# Designing a nanobody against a NADAR family protein

Target, a NADAR family protein from an Anaerolineales bacterium: MDGSIDSFFGEYRFLSNFWPAPIELFGITFPTVEHAYVYAKIDGNTDPASLRLKSDIRHRLEQPDEVKRAGMEVLLRPDWNYVRLPIMTMLVSAKFNQHPDLGEKLVATGQAQLTEGNHWHDNFWGECSCASCDGISKQNNLGLILMAVRANLGSDKQL

Starting nanobody (both chains numbered sequentially): QVQLVESGGGLVQPGGSLRLSCAASGIILMFYNAGWYRQAPGKQRELVARSVIAGPPRYADSVKGRFTISRDNDKSTVYLQMNSLKPEDTAVYYCNIRSLVPRIFGDINSWGQGTQVTVSS

The predicted pose of the binder on its target:
């Protein structure tokens, strides 16, 4: 019962939001969860930088690291802190519900604890192991969402 | 607080059609899993169809090809279109709305009152 996966690399790279897994939401197809996530950060904004980035995410930027970098310099939608958890839940659900092969790999992780380990101080979505984050609350919300999607997929097999 | 109101049940002849509706208030439906269950007299409640967040629907084998679950997130409503109805489909039908991640969305597992579907020649 103490199995743990705390690194989304190697055989577990498919758990990363960077994994190539086209997802369709609201008539738009995104190559990765990261593309859709950055798009959602600025959705509804009308400033030229937001409009250009939304177009680039849909049509030009193929790599999720490019999208992440581009999204670091734009103005967030005003309600972002209220909606980022529901939005990420929907995006991760789309990834694993729309790709049965990935869903099977996720279920195959059994009851293992899933933690997005990192060194870049992200204690909201994951858990940073650096010394300066010692004592900071580690929320691991991406891991919680992944484990919830895993459990829901397991119950679907009872149909 | 979540409230579910089911409608659309009734008496229908074999081969007929009904559309069940489940109006869900108090939630933003697109962030929840939904399902239709049924319970015939003397039997256990069974899952009929499931609408998962952002994924394809799933069906019990006994209804595949005849029943279609759908949702209208803007109207906060879940539907079950039932075609080619058989006497074996006679049951009380229940809508269920369930949070995927209770820690994030609250521990929601809500049921409607049920709507009777009777298929009789």

All structures and outcomes here were computed, and none was confirmed by experiment.

## 1. Position 58

The first replacement was R to Q at position 58 in CDR2, where arginine grazed target D156 and L159. The binder bearing it was predicted to underperform the baseline, the best design so far, and was discarded. No reliable pose emerged; positive charge near D156 may have mattered.

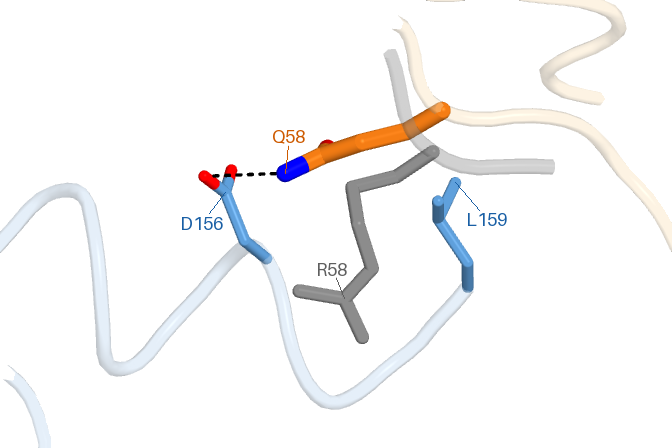
R to Q at position 58 near target D156 and L159, with the old side chain gray, the new orange and target residues blue. The close-ups each come from a single predicted structure, whose polar contacts are dashed; the text goes by what most predictions agree on, which may be fewer bonds.

## 2. Position 56

P to R at position 56 replaced a CDR2 proline that brushed target N97. Think of it as a predicted downgrade to binding. Arginine only skimmed target N97 and P100, while binder I53 switched its backbone hydrogen bond from target N97 to S93. The long, charged side chain apparently found no useful partner.

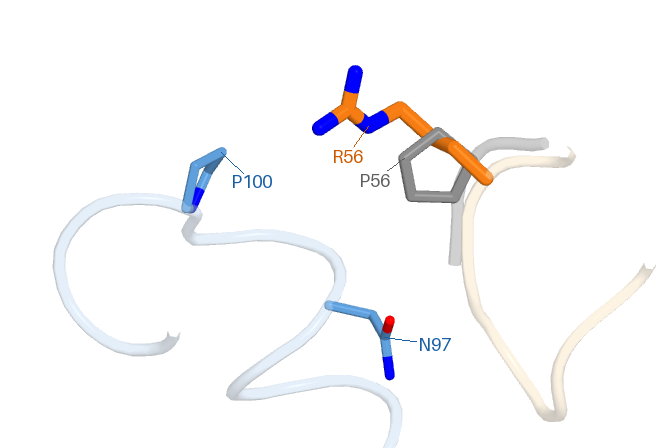
P to R at position 56, with target N97 and P100.

## 3. Position 55

G to K at position 55 altered a CDR2 glycine in faint contact with target N97. In this mutant, predicted binding was greatly diminished. The pose was uncertain, but the loop may have needed glycine's small size or backbone freedom.

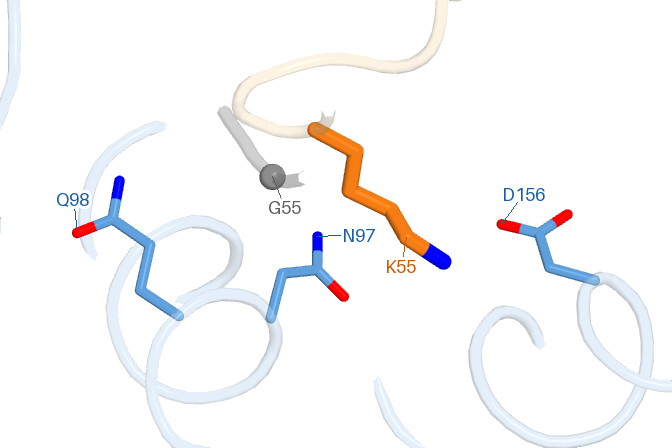
G to K at position 55, with target N97, Q98 and D156.

## 4. Position 30

M to E at position 30 changed a CDR1 methionine resting against target F26 and M90. The binder bearing it was predicted to underperform the baseline. Glutamate lost F26 and scarcely reached M90, suggesting that this hydrophobic patch disfavored charge.

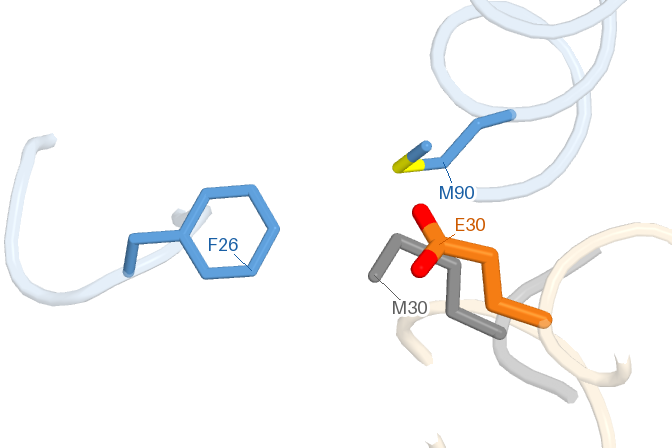
M to E at position 30, with target F26 and M90.

## 5. Position 50

R to I at position 50 replaced a CDR2 arginine that hydrogen-bonded to target S155 and formed a salt bridge with D156. This amounted to a downgrade in predicted binding. Isoleucine only grazed target L159, and losing the polar interactions was the likely cost.

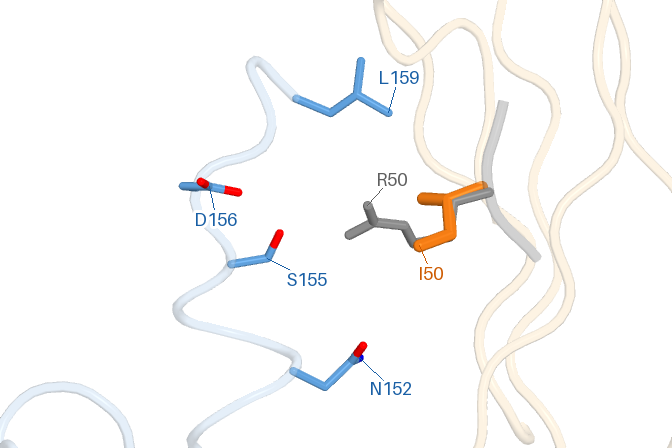
R to I at position 50, with target N152, S155, D156 and L159.

## 6. Positions 100, 101 and 104

This CDR3 mutant combined L to P at position 100, V to L at position 101 and I to S at position 104. L100 had contacted target A148, V149 and N152; V101, target A148; and I104, target L85 and I145. Predicted binding was sharply diminished. No dependable pose emerged. Lost hydrophobic surface or a distorted loop could explain this, but no replacement could be singled out.

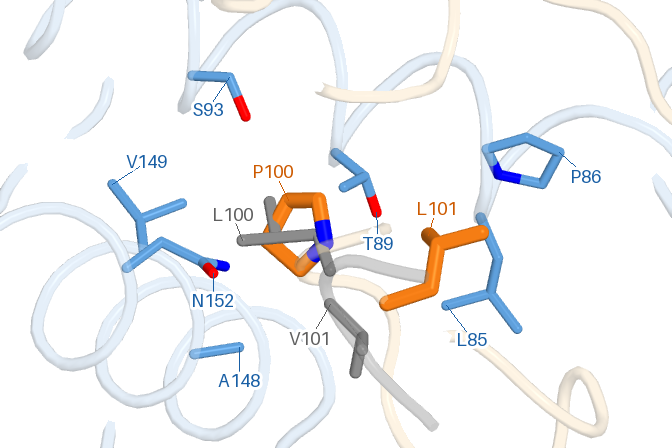
L to P at position 100 and V to L at position 101, with target residues including A148, V149 and N152.

## 7. Position 31

F to V at position 31 shrank a CDR1 side chain lying against target P86 and M90. The binder bearing it was predicted to outperform the baseline and took its place. Valine contacted target P86 and T89. Binder I104 gained target N141 and L144, and binder F105 gained target L85, although binder M30, R50 and L100 lost some packing. In this background, the smaller residue may have let CDR3 settle closer.

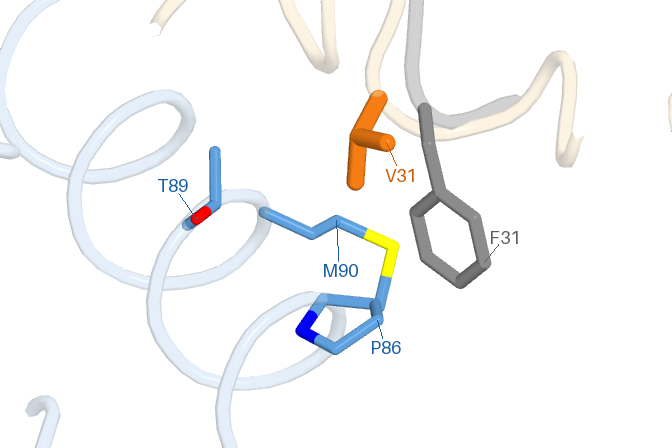
F to V at position 31, with target P86, T89 and M90.

## 8. Position 105

F to Y at position 105 added a hydroxyl to a CDR3 ring touching target L85, P86 and T89. Think of it as neutral for predicted binding; it was not retained. Tyrosine hydrogen-bonded to target T89 and the L85 backbone, perhaps just offsetting lost packing against L85 and P86.

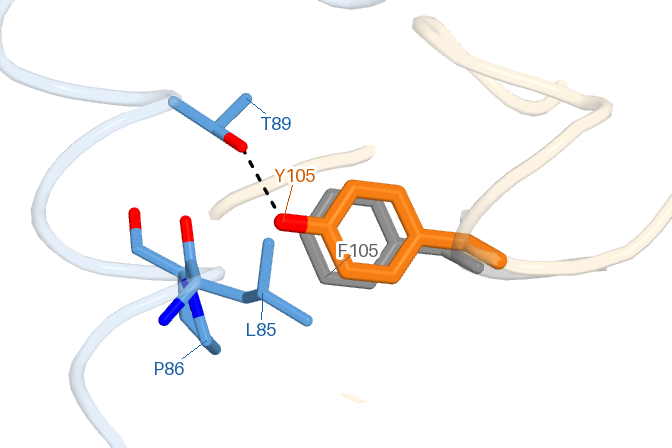
F to Y at position 105, with target L85, P86 and T89.

## 9. Position 100

L to R at position 100 replaced the CDR3 leucine set against target A148 and N152. The mutant's predicted binding was diminished. Arginine reached target A151 and made a backbone hydrogen bond to N152, but binder V101 lost target I145 and A148, and binder N33 lost its hydrogen bond to target N152. New CDR1 contacts around target P86 apparently did not compensate for the disturbed packing.

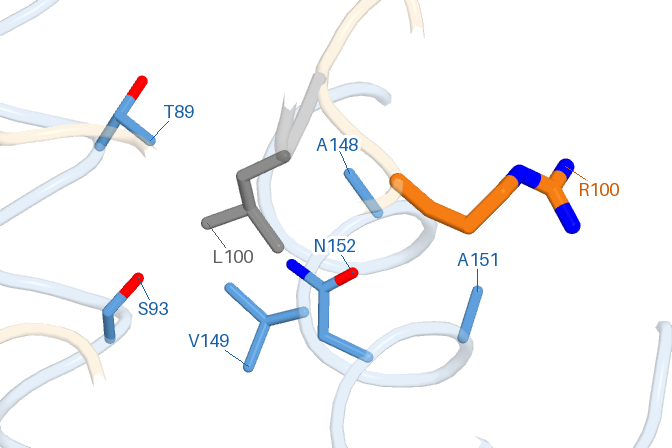
L to R at position 100, with target residues including A148, A151 and N152.

## 10. Position 54

A to G at position 54 trimmed a CDR2 alanine that touched target A94 and made a backbone hydrogen bond to Q98. The binder bearing it was predicted to outperform the baseline and was carried forward. Glycine kept the Q98 bond but lost A94, while binder I53's backbone bond moved from target N97 to S93. Removing the methyl may have eased a tight fit.

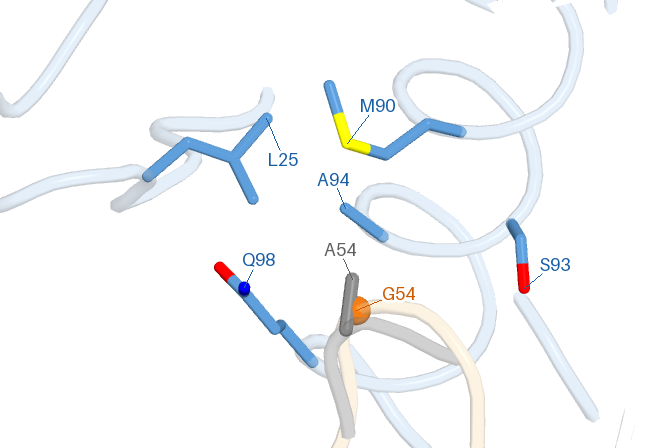
A to G at position 54, with target residues including S93, A94 and Q98.

## 11. Position 54

G to F at position 54 put a ring on the residue whose backbone bonded to target Q98. This was a large downgrade to predicted binding. Phenylalanine contacted target L25, M90 and A94, but the Q98 bond vanished, as did binder V52's contact with target N97 and binder I53's bond to target S93. The ring probably wedged the loop away.

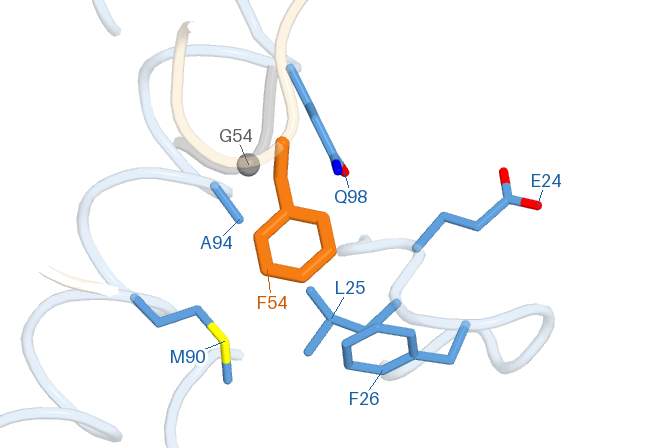
G to F at position 54, with target residues including L25, M90, A94 and Q98.

## 12. Positions 31, 32 and 101

This mutant combined V to F at position 31, Y to F at position 32 and V to I at position 101. V31 had touched target P86 and T89, Y32 had no lasting partner, and V101 had touched target I145 and A148. Predicted binding was greatly diminished. Without a trustworthy pose, the cause remained unclear.

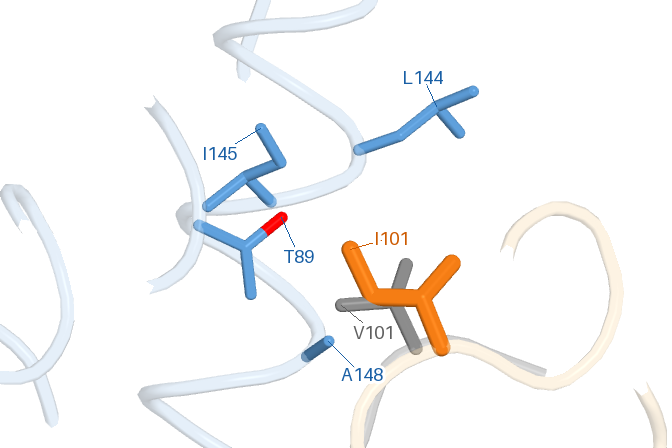
V to I at position 101, with target T89, L144, I145 and A148.

## 13. Positions 31, 101 and 105

V to F at position 31 and V to I at position 101 were next joined by F to G at position 105, whose ring had covered target L85, P86 and T89. The binder bearing all three was predicted to outperform the baseline and succeeded it.

F31 contacted target P86, I87 and M90. G105 made no steady contact, while I101 took over target L85, P86 and T89. Removing the ring may have opened room for isoleucine, though no replacement was isolated. Mutant 12 shared two of these replacements, so their effect appeared to depend on context.

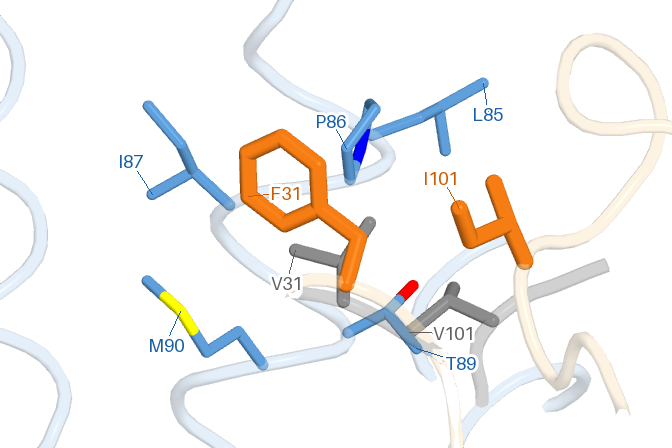
V to I at position 101 and V to F at position 31, with target L85, P86, I87, T89 and M90 and the old binder overlaid on the new pose.

## 14. Position 33

N to F at position 33 enlarged a CDR1 residue that now only brushed target N152. Think of it as a major downgrade to predicted binding. Phenylalanine merely skimmed target N152 and D156, and binder V52 lost target N97. A bulky ring probably suited these polar surroundings poorly.

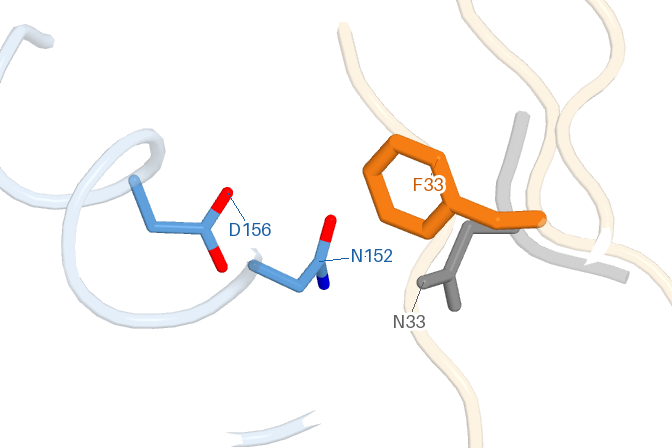
N to F at position 33, with target N152 and D156.

## 15. Positions 31, 58 and 102

This mutant combined F to Y at position 31, R to T at position 58 and P to G at position 102. F31 had contacted target P86, I87 and M90; R58 had formed a salt bridge with target D156; and P102 had rested on target L85, L144 and I145. Predicted binding was steeply diminished. Y31 lost target I87, and neither T58 nor G102 held a steady contact. Any of these losses could have contributed.

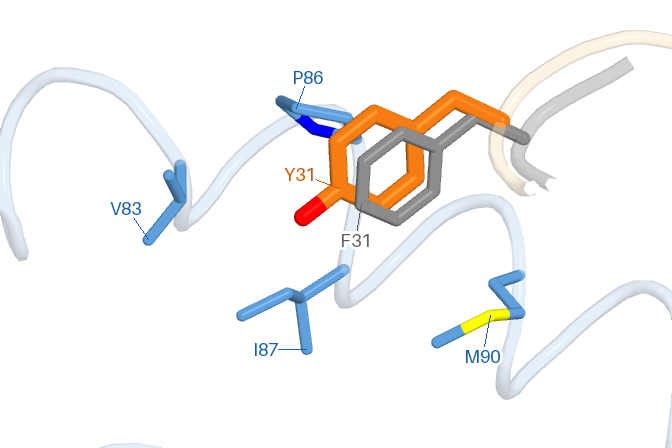
F to Y at position 31, with target V83, P86, I87 and M90.

## 16. Position 56

P to V at position 56 revisited the CDR2 proline grazing target N97. The binder bearing it was predicted to perform like the baseline and was not kept. Valine had no stable partner, and binder R58 lost its salt bridge to target D156. Proline itself seemed dispensable, although arginine here had fared worse.

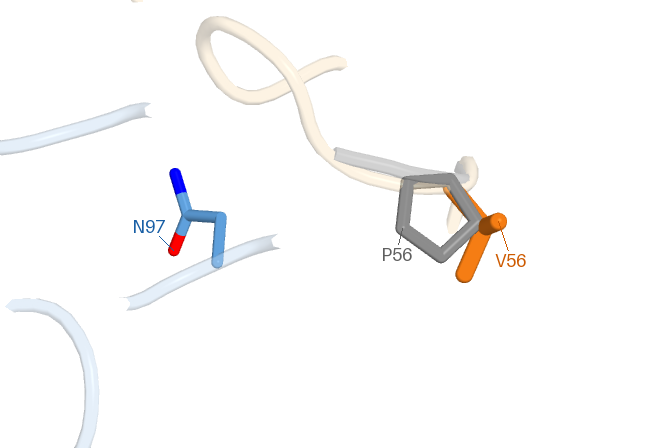
P to V at position 56, with target N97.

## 17. Position 103

R to Y at position 103 replaced a CDR3 arginine that hydrogen-bonded to target N141 and the Q139 backbone and lay against Q139 and L144. This was a large downgrade to predicted binding. Tyrosine touched target N141 and L144 but made neither bond, and binder L100 lost target V149. Arginine's reach and hydrogen-bond donors had probably anchored the loop.

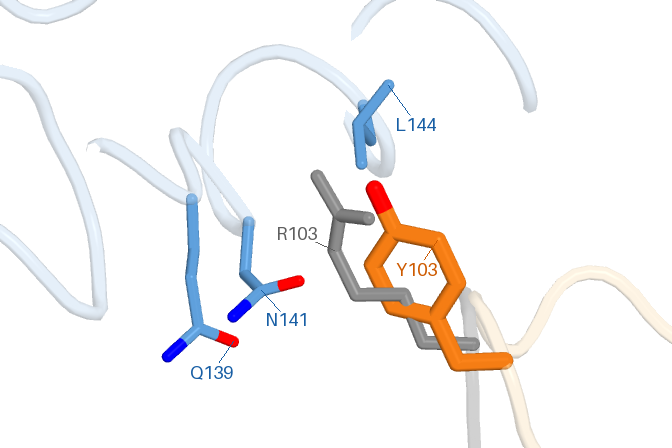
R to Y at position 103, with target Q139, N141 and L144.

## 18. Position 52

V to P at position 52 changed a CDR2 valine resting against target N97. The mutant's predicted binding was enhanced, and it became the baseline. Proline kept the N97 contact, and binder R98 gained a hydrogen bond to target N152. Proline may have stiffened CDR2 in a favorable shape.

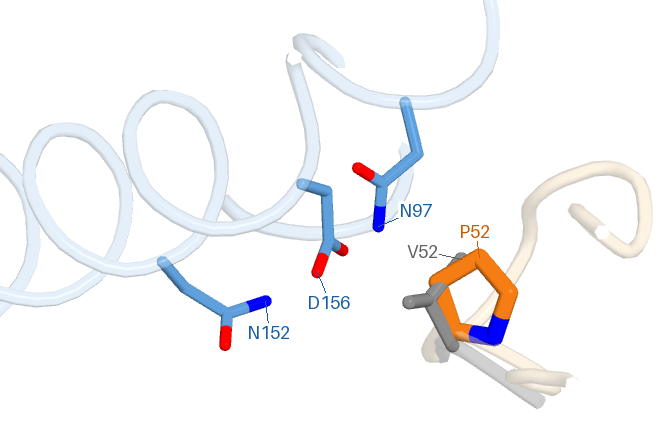
V to P at position 52, with target N97, N152 and D156.

## The resulting design

Mutant 18 was the best overall, with a confidently modelled interface and far better predicted binding than the start. It carried P52, G54, I101 and G105, with position 31 restored to F.

Final sequence: QVQLVESGGGLVQPGGSLRLSCAASGIILMFYNAGWYRQAPGKQRELVARSPIGGPPRYADSVKGRFTISRDNDKSTVYLQMNSLKPEDTAVYYCNIRSLIPRIGGDINSWGQGTQVTVSS

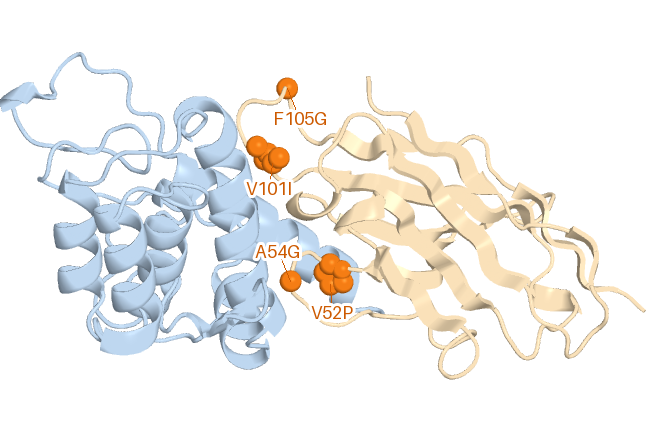
The final complex, with the target pale blue, the binder pale orange and side chains differing from the start as orange spheres.

## What the target wanted

The predictions favored hydrophobic side chains over the target's helices. Binder M30 and F31 covered target F26, P86, I87 and M90, although valine at 31 was preferred in an earlier background. Binder L100 met target A148 and V149, while binder I101 and P102 together covered target L85, P86, T89, L144 and I145.

In CDR2, the predictions favored proline at 52 and glycine at 54 and 55, with the backbones of binder I53 and G54 bonding to target N97 and Q98. They also favored arginine at the polar sites: binder R50 and R58 beside target D156, and binder R103 at target Q139 and N141.

The changes to avoid, by these predictions, were loss of those arginines, rings at binder positions 33 and 54, and the charged replacements tried at 30, 55, 56 and 100.